Mutational analysis of a nanobody designed against a Winkia neuii protein

The target was a peptidoglycan binding-like domain-containing protein from Winkia neuii. The site was a mostly helical surface bearing several arginines. All structures and binding outcomes described here were computed, and none was measured experimentally.

Target sequence: MPATAAAGPMSSSTASTSVSTISSQRVLSARGKCWGRVSKPITVGGEVWAPATRNGGSVNCYLEVDQINHNYAVRALQYSLKYGERISYVSIDGYYGPSVRRAISRTQNIYGLAADGVYGPATGSRMLWHHNFYGNGRWK

Starting nanobody sequence: QVQLQESGGGLVQPGGSLRLSCAASGSISAIDGMGWYRQPPGKQREWVATIAEDGKTYYADSVKGRFAISRDNAKNTVYLQMNDLKPEDTAVYYCNAFKGLRESWGQGTQVTVSS

The predicted pose of the binder on its target:
């Protein structure tokens, strides 16, 4: 059987990963939860809002399921999931719910990342971000 | 529930071509896409290409321009056309299918590029 740590999201979202531990991929790729947003230049021109540790902070942070706390970092993510990755079922409401988790898993699978449904900088650097004038691009 | 069967691997000379197939069966109406990965000898599995449910295709930089992924919806089969093959393309090639957090994998098919 192929190793899931190398290729796929074997157990990141399964009951086994829910044994009260934070995904090791999330810990390795981020320095805490994103609570703000930062302006990031993208390859097609312009700048977009991206999740960050705080407003104006580092993109080196994670987002995961949280249906209780509204989070402007999540809104920034949702915007580009909907218009950059063109995932029409995503709502831009600030809550990281099942639809965001599915959209992130889909995005991760498309680019060959471990698809655990947890957003981090590895996902952010590979996905398309939407600028309403310049179109869709990756972070510079 | 999604069962995947790869075929088409074999021995080929450098510069040659090979077409891999991955037939999907079972609960296939619900998948978000299918892709190919490869595991070179002694190395970790690496992503090669993806075809999403909307038909868009995506490639690793190392294969872009040489490999082409395609899908035949009537046969529920995904293909990987591999052109201009190089010794570093030698690997076991695995097909996968994914929906949300779930993935299914085939058993793999060996591709060997050697003179």
């Amino acid at each position: 059987m192929p190793a899931t740590a190398a290729a796929g999201p074997m157990s990141s979202s399964t009951a086994s990963t829910s044994v009260s531990t934070i995904s090791s991929q999330r810990v390795l790729s981020a320095r805490g939860k994103c609570w703000g947003r930062v302006s990031k230049p993208i390859t097609v021109g312009g700048e977009v809002w991206a999740p960050a540790t705080r407003n104006g902070g580092s993109v080196n942070c994670y987002l995961e399921v949280d249906q209780i706390n509204h989070n402007y970092a999540v809104r920034a993510l949702q915007y580009s999931l909907k218009y950059g990755e063109r995932i029409s079922y995503v709502s831009i409401d600030g809550y990281y719910g099942p639809s965001v988790r599915r959209a992130i898993s889909r995005t991760q699978n498309i680019y060959g990342l471990a698809a655990d449904g947890v957003y981090g900088p590895a996902t952010g650097s590979r996905m398309l971000w939407h600028h309403n004038f310049y179109g869709n691009g990756r972070w510079k | 529930q999604v069962q995947l069967q790869e075929s088409g691997g074999g021995l080929v000379q450098p510069g040659g071509s090979l077409r891999l197939s991955c037939a999907a069966s079972g609960s296939i109406s619900a998948i978000d896409g299918m892709g190919w990965y490869r595991q070179p000898p002694g190395k970790q599995r690496e992503w090669v290409a993806t075809i999403a449910e909307d038909g868009k295709t995506y490639y690793a930089d190392s294969v872009k321009g040489r490999f082409a992924i395609s899908r035949d919806n009537a046969k529920n089969t995904v293909y990987l056309q591999m052109n201009d093959l190089k010794p570093e393309d030698t690997a076991v090639y695995y097909c996968n299918a994914f929906k949300g957090l779930r993935e299914s994998w085939g058993q793999g098919t060996q591709v060997t590029v050697s003179s």

Residues were numbered sequentially along each chain, not by an antibody scheme. In the starting model, binder Thr50, Ala52, Tyr58 and Phe98 gathered around target Ile110, and framework Trp47 lay against target Tyr111 and Gly112. Binder Asp32 and Glu53 formed salt bridges with target Arg102 and Arg106, respectively. Each variant was built on and compared with the best design so far, termed the baseline.

Relative to the baseline, Ala52Pro gave a predicted binder of about equal quality. This CDR2 position rested against target Ile110 as either alanine or proline, suggesting that both compact nonpolar residues fitted. Binder Asp54 gained a salt bridge with target Arg106 without evident benefit, and the mutation was not retained.

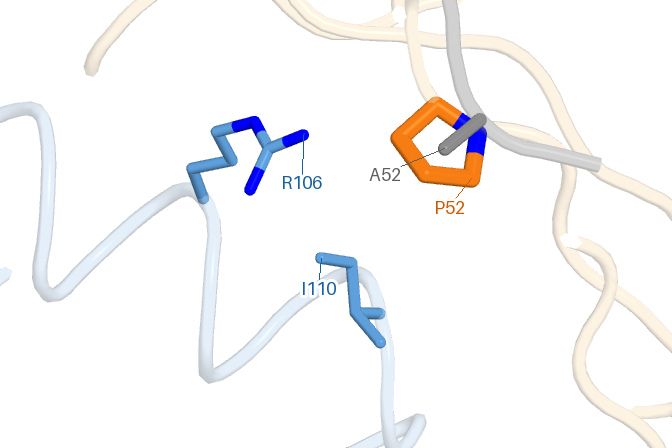
Ala52Pro is shown with target Arg106 and Ile110, with the old side chain gray, the new one orange and target residues blue. Throughout, dashed lines are the polar contacts of just the one model drawn; the text goes by what most predictions agree on, which may be fewer bonds.

Together, Thr50Lys and Leu101Val severely compromised predicted affinity. Binder Thr50 had touched target Ile110 and hydrogen-bonded to its backbone, while Leu101 in CDR3 had lain against target Arg101 and Asp116. The variant could not be placed reliably on the target. A long cationic lysine may have fitted poorly, or valine may have lacked reach, but their effects were not separated.

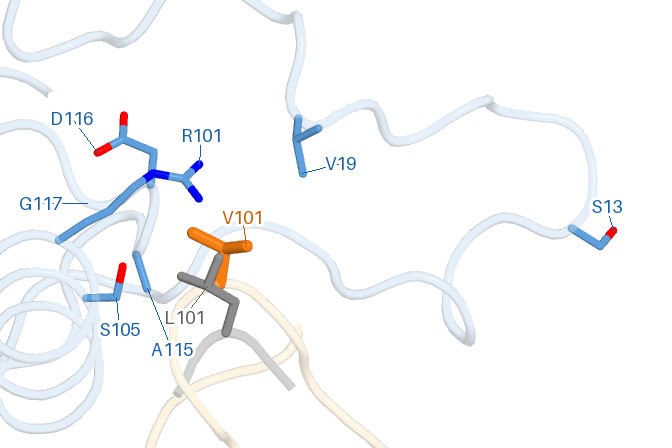
Leu101Val is shown with target residues including Arg101, Ser105 and Asp116.

If tested, Tyr58Asp was expected to fall far behind the baseline. The CDR2 tyrosine had covered target Ile110 and Tyr111, and no dependable complex emerged with aspartate. A short, charged side chain was probably a poor substitute for an aromatic ring on this hydrophobic patch.

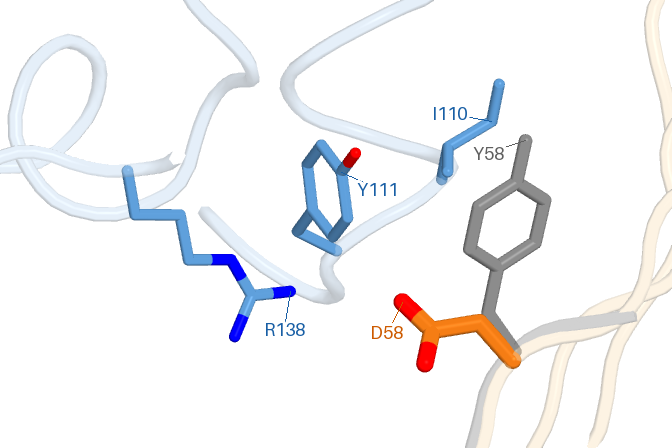
Tyr58Asp is overlaid on the earlier design's pose, with target Ile110, Tyr111 and Arg138.

With Glu53Gln and Tyr58Met, recognition of the target was predicted to deteriorate sharply. Glutamine removed the charge that had paired with target Arg106, and methionine replaced the flat ring beside target Ile110 and Tyr111 with a flexible chain. The binding mode became uncertain, and either mutation could have been responsible.

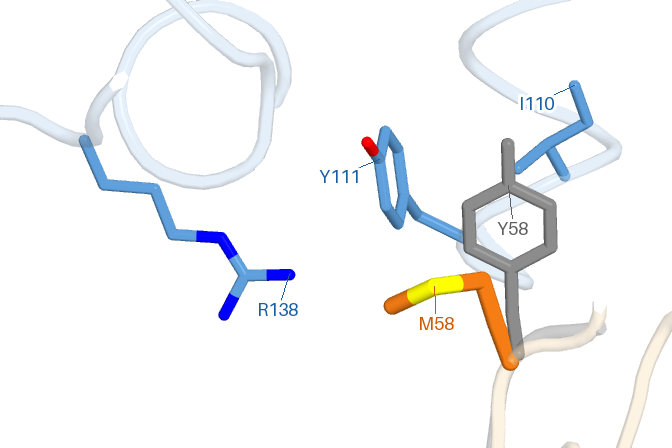
Tyr58Met is overlaid on the earlier design's pose, with target Ile110, Tyr111 and Arg138.

Combining Ala52Pro with Glu103Asp made a much poorer predicted binder than the baseline. Glu103 in CDR3 had only grazed target Gly8, Pro9, Asn109 and Ala115, and the variant had no well-defined placement. Because Ala52Pro alone was neutral, the loss pointed to Glu103Asp or to the combination, although such faint contacts did not explain it.

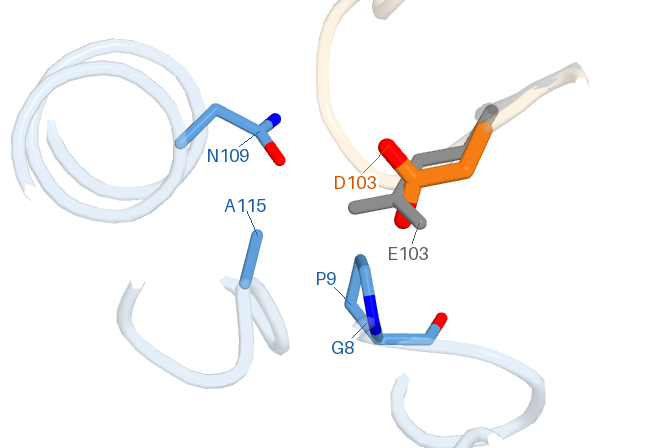
Glu103Asp is overlaid on the earlier design's pose, with target Gly8, Pro9, Asn109 and Ala115.

The Ala30Gly mutation boosted predicted affinity. Ala30 in CDR1 had made no consistent contact, whereas the glycine backbone hydrogen-bonded to target Arg102. Binder Glu53 also gained packing against target Arg106. Glycine permits backbone angles that alanine disfavors, which may have let the loop approach the helix. This variant replaced the starting design as the baseline.

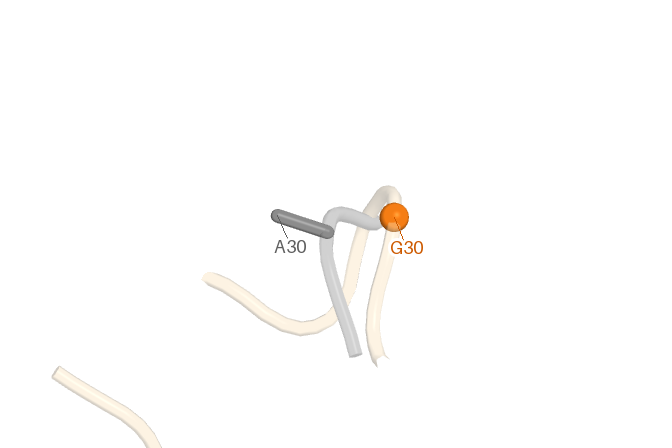
Ala30Gly is shown with the old binder overlaid on the new pose and no target residue near enough to draw.

In a test, Phe98Trp was expected to trail the baseline by a wide margin. Phe98 in CDR3 had sat against target Asn109 and Ile110, and the variant yielded no trustworthy bound arrangement. The larger indole ring may have been hard to accommodate against the helix.

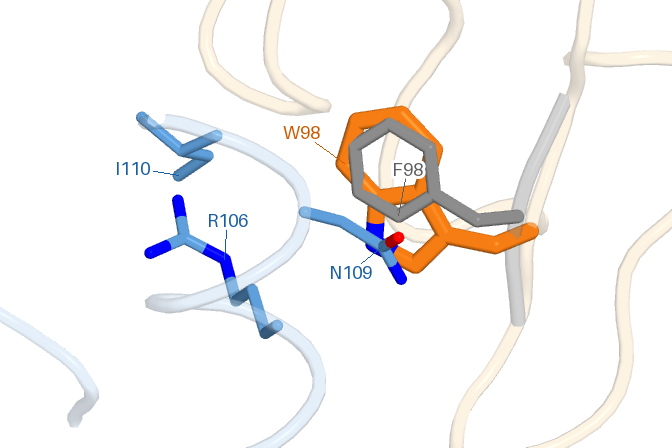
Phe98Trp is shown with target Arg106, Asn109 and Ile110.

With Gly30Gln and Leu101Pro, predicted recognition deteriorated greatly. Binder Gly30 had hydrogen-bonded to target Arg102, and binder Leu101 had contacted target Arg101 and Asp116, but the new contacts could not be assigned. Both mutations restricted backbone freedom, so either might have distorted its loop.

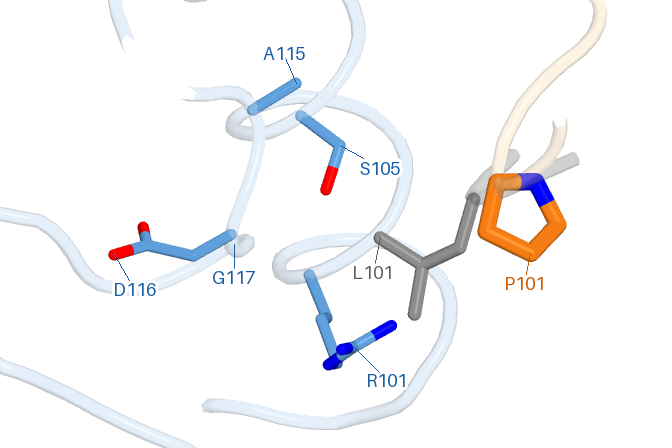
Leu101Pro is shown with target residues including Arg101 and Asp116.

Relative to the baseline, Leu101Gly made a far poorer predicted binder. It deleted the side chain that had leaned on target Arg101 and Asp116, and no reliable complex was obtained. Leucine can pack against the aliphatic stem of an arginine, so lost packing, perhaps with a looser CDR3, was a plausible cause.

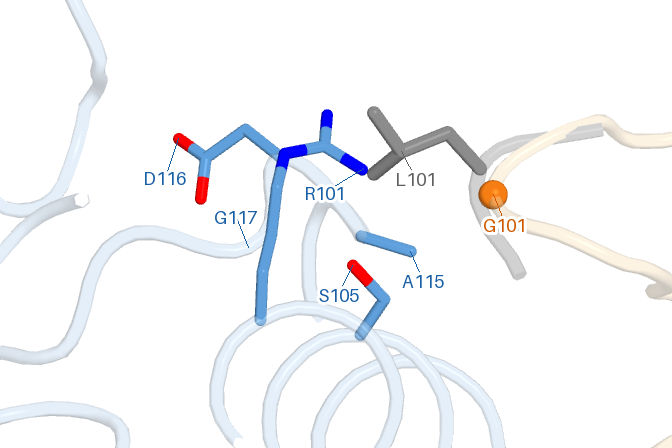
Leu101Gly is shown with target residues including Arg101 and Asp116.

The Glu103Leu mutation raised computed affinity. Glutamate had brushed target Asn109 and Ala115, and leucine brushed only Asn109. The nanobody shifted, losing the packing of its Glu53 against target Arg106 and of its Leu101 against target Asp116. These contacts did not explain the gain, though removing an unpaired charge at the interface rim may have helped. The mutation joined Ala30Gly in the baseline.

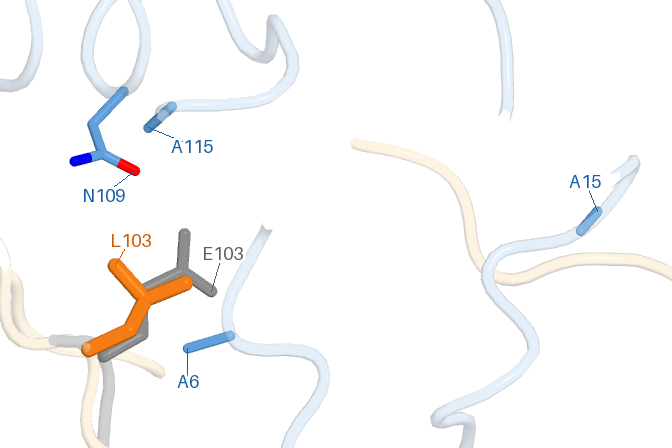
Glu103Leu is shown with target Ala6, Ala15, Asn109 and Ala115.

If tested, Asp32Gln was expected to finish far behind the baseline. Asp32 in CDR1 had formed a salt bridge with target Arg102 and rested against target Arg106. With neutral glutamine, the nanobody's placement became uncertain, suggesting that negative charge mattered beside these arginines.

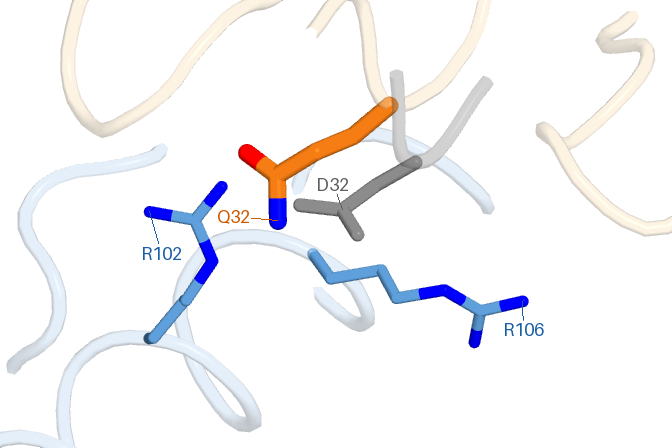
Asp32Gln is shown with target Arg102 and Arg106.

When Phe98Trp was made on the baseline that now carried Leu103, recognition was predicted to deteriorate. Phenylalanine had contacted target Arg106, Asn109 and Ile110, and tryptophan kept only Asn109 and Ile110. The nanobody moved, and its Gly30 lost the hydrogen bond to target Arg102, its Asp32 the packing against target Arg106, and its Ala52 the contact with target Ile110. Excess bulk again seemed likely, and phenylalanine was retained.

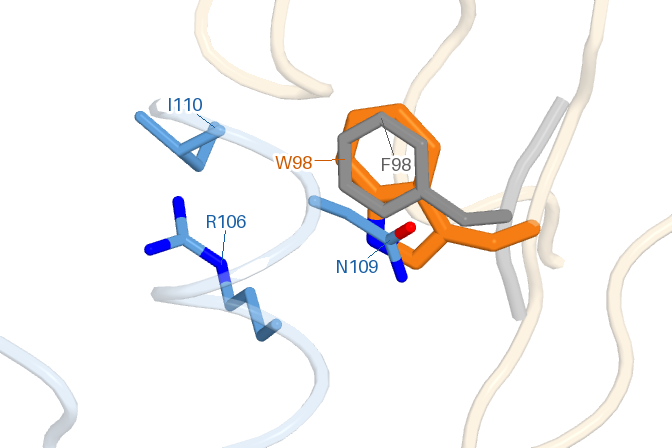
Phe98Trp is shown with target Arg106, Asn109 and Ile110.

Together, Asp32Glu and Leu103Val made a better predicted binder than the baseline. Binder Glu32 preserved the salt bridge with target Arg102 and the packing against target Arg106, while valine, like leucine, only skimmed target Asn109. The nanobody repositioned, giving up its Gly30 hydrogen bond and the contacts of its Ala52 with target Ile110 and its Phe98 with target Arg106. The longer acid may have reached its partner more easily, but the contacts showed no clear gain and neither mutation was isolated. Both were carried forward.

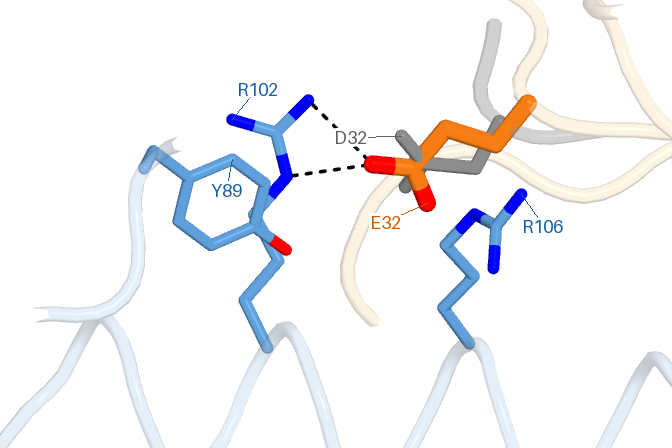
Asp32Glu is shown with target Tyr89, Arg102 and Arg106.

The Gly100Asn mutation strongly compromised modelled affinity. Gly100 in CDR3 had lightly touched target Arg102 and Ser105, whereas asparagine grazed only Arg102 in a shifted complex. This small difference did not account for the loss, and the loop may instead have needed a conformation favored by glycine.

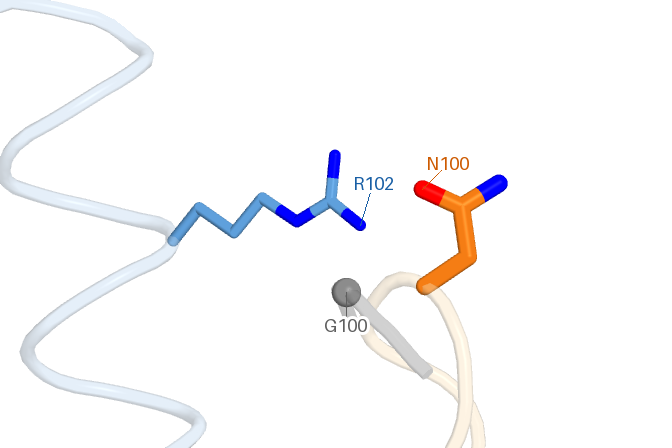
Gly100Asn is shown with target Arg102.

On testing, Thr50Tyr was expected to come out far behind the baseline. Threonine in CDR2 had both packed against target Ile110 and hydrogen-bonded to its backbone, and the variant gave no credible binding geometry. Tyrosine also carries a hydroxyl, but its ring probably held that group too far out and crowded the site.

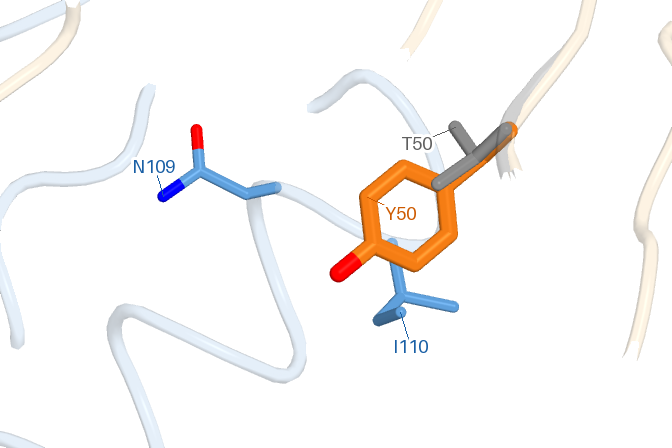
Thr50Tyr is overlaid on the earlier design's pose, with target Asn109 and Ile110.

With Glu32Asp and Glu53Ser, recognition was predicted to decline. Binder Asp32 maintained the contacts with target Arg102 and Arg106, but serine lost the salt bridge from Glu53 to target Arg106 and found no stable partner. The nanobody shifted, and its Ala52 regained contact with target Ile110. The missing charge pair was a plausible cause, although the shorter acid at position 32 may have contributed. Neither mutation was kept.

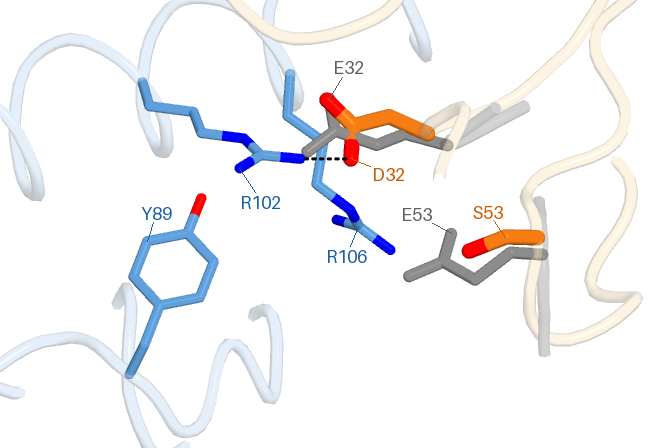
Glu32Asp and Glu53Ser are shown with target Tyr89, Arg102 and Arg106.

The best design overall differed from the start by Ala30Gly, Asp32Glu and Glu103Val. It was predicted to be a far better binder than the starting nanobody, and its interface was modelled with confidence.

Final nanobody sequence: QVQLQESGGGLVQPGGSLRLSCAASGSISGIEGMGWYRQPPGKQREWVATIAEDGKTYYADSVKGRFAISRDNAKNTVYLQMNDLKPEDTAVYYCNAFKGLRVSWGQGTQVTVSS

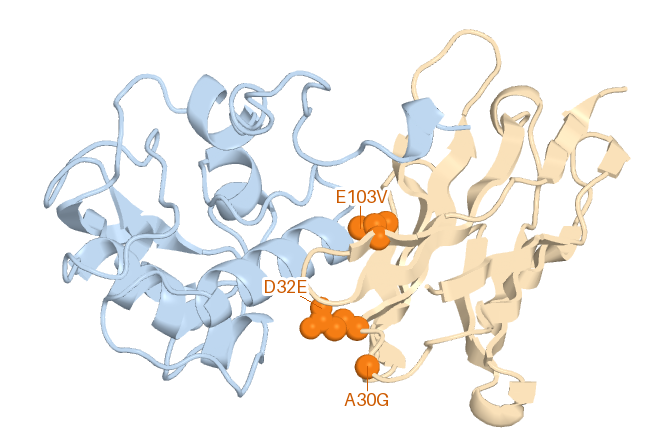
The final complex is shown with the target pale blue, the binder pale orange and side chains that differ from the start as orange spheres.

Overall, the predictions favored close packing around target Asn109 through Gly112, flanked by acids facing target Arg102 and Arg106. On the binder, this meant a small hydrogen-bonding threonine at 50, tyrosine at 58 and phenylalanine at 98, with glutamates at 32 and 53 and leucine at 101 against target Arg101. Framework Tyr37 and Trp47 also contacted the site but were never varied. Around this core, the predictions favored glycine at binder positions 30 and 100 and a nonpolar residue at 103, while position 52 tolerated alanine or proline.

The predictions disfavored bulkier rings at binder positions 50 and 98, aspartate at 58, loss of the charge at 32, asparagine at 100 and removal of the side chain at 101. Neutralizing binder Glu53 also appeared unfavorable, although that evidence came only from paired mutations.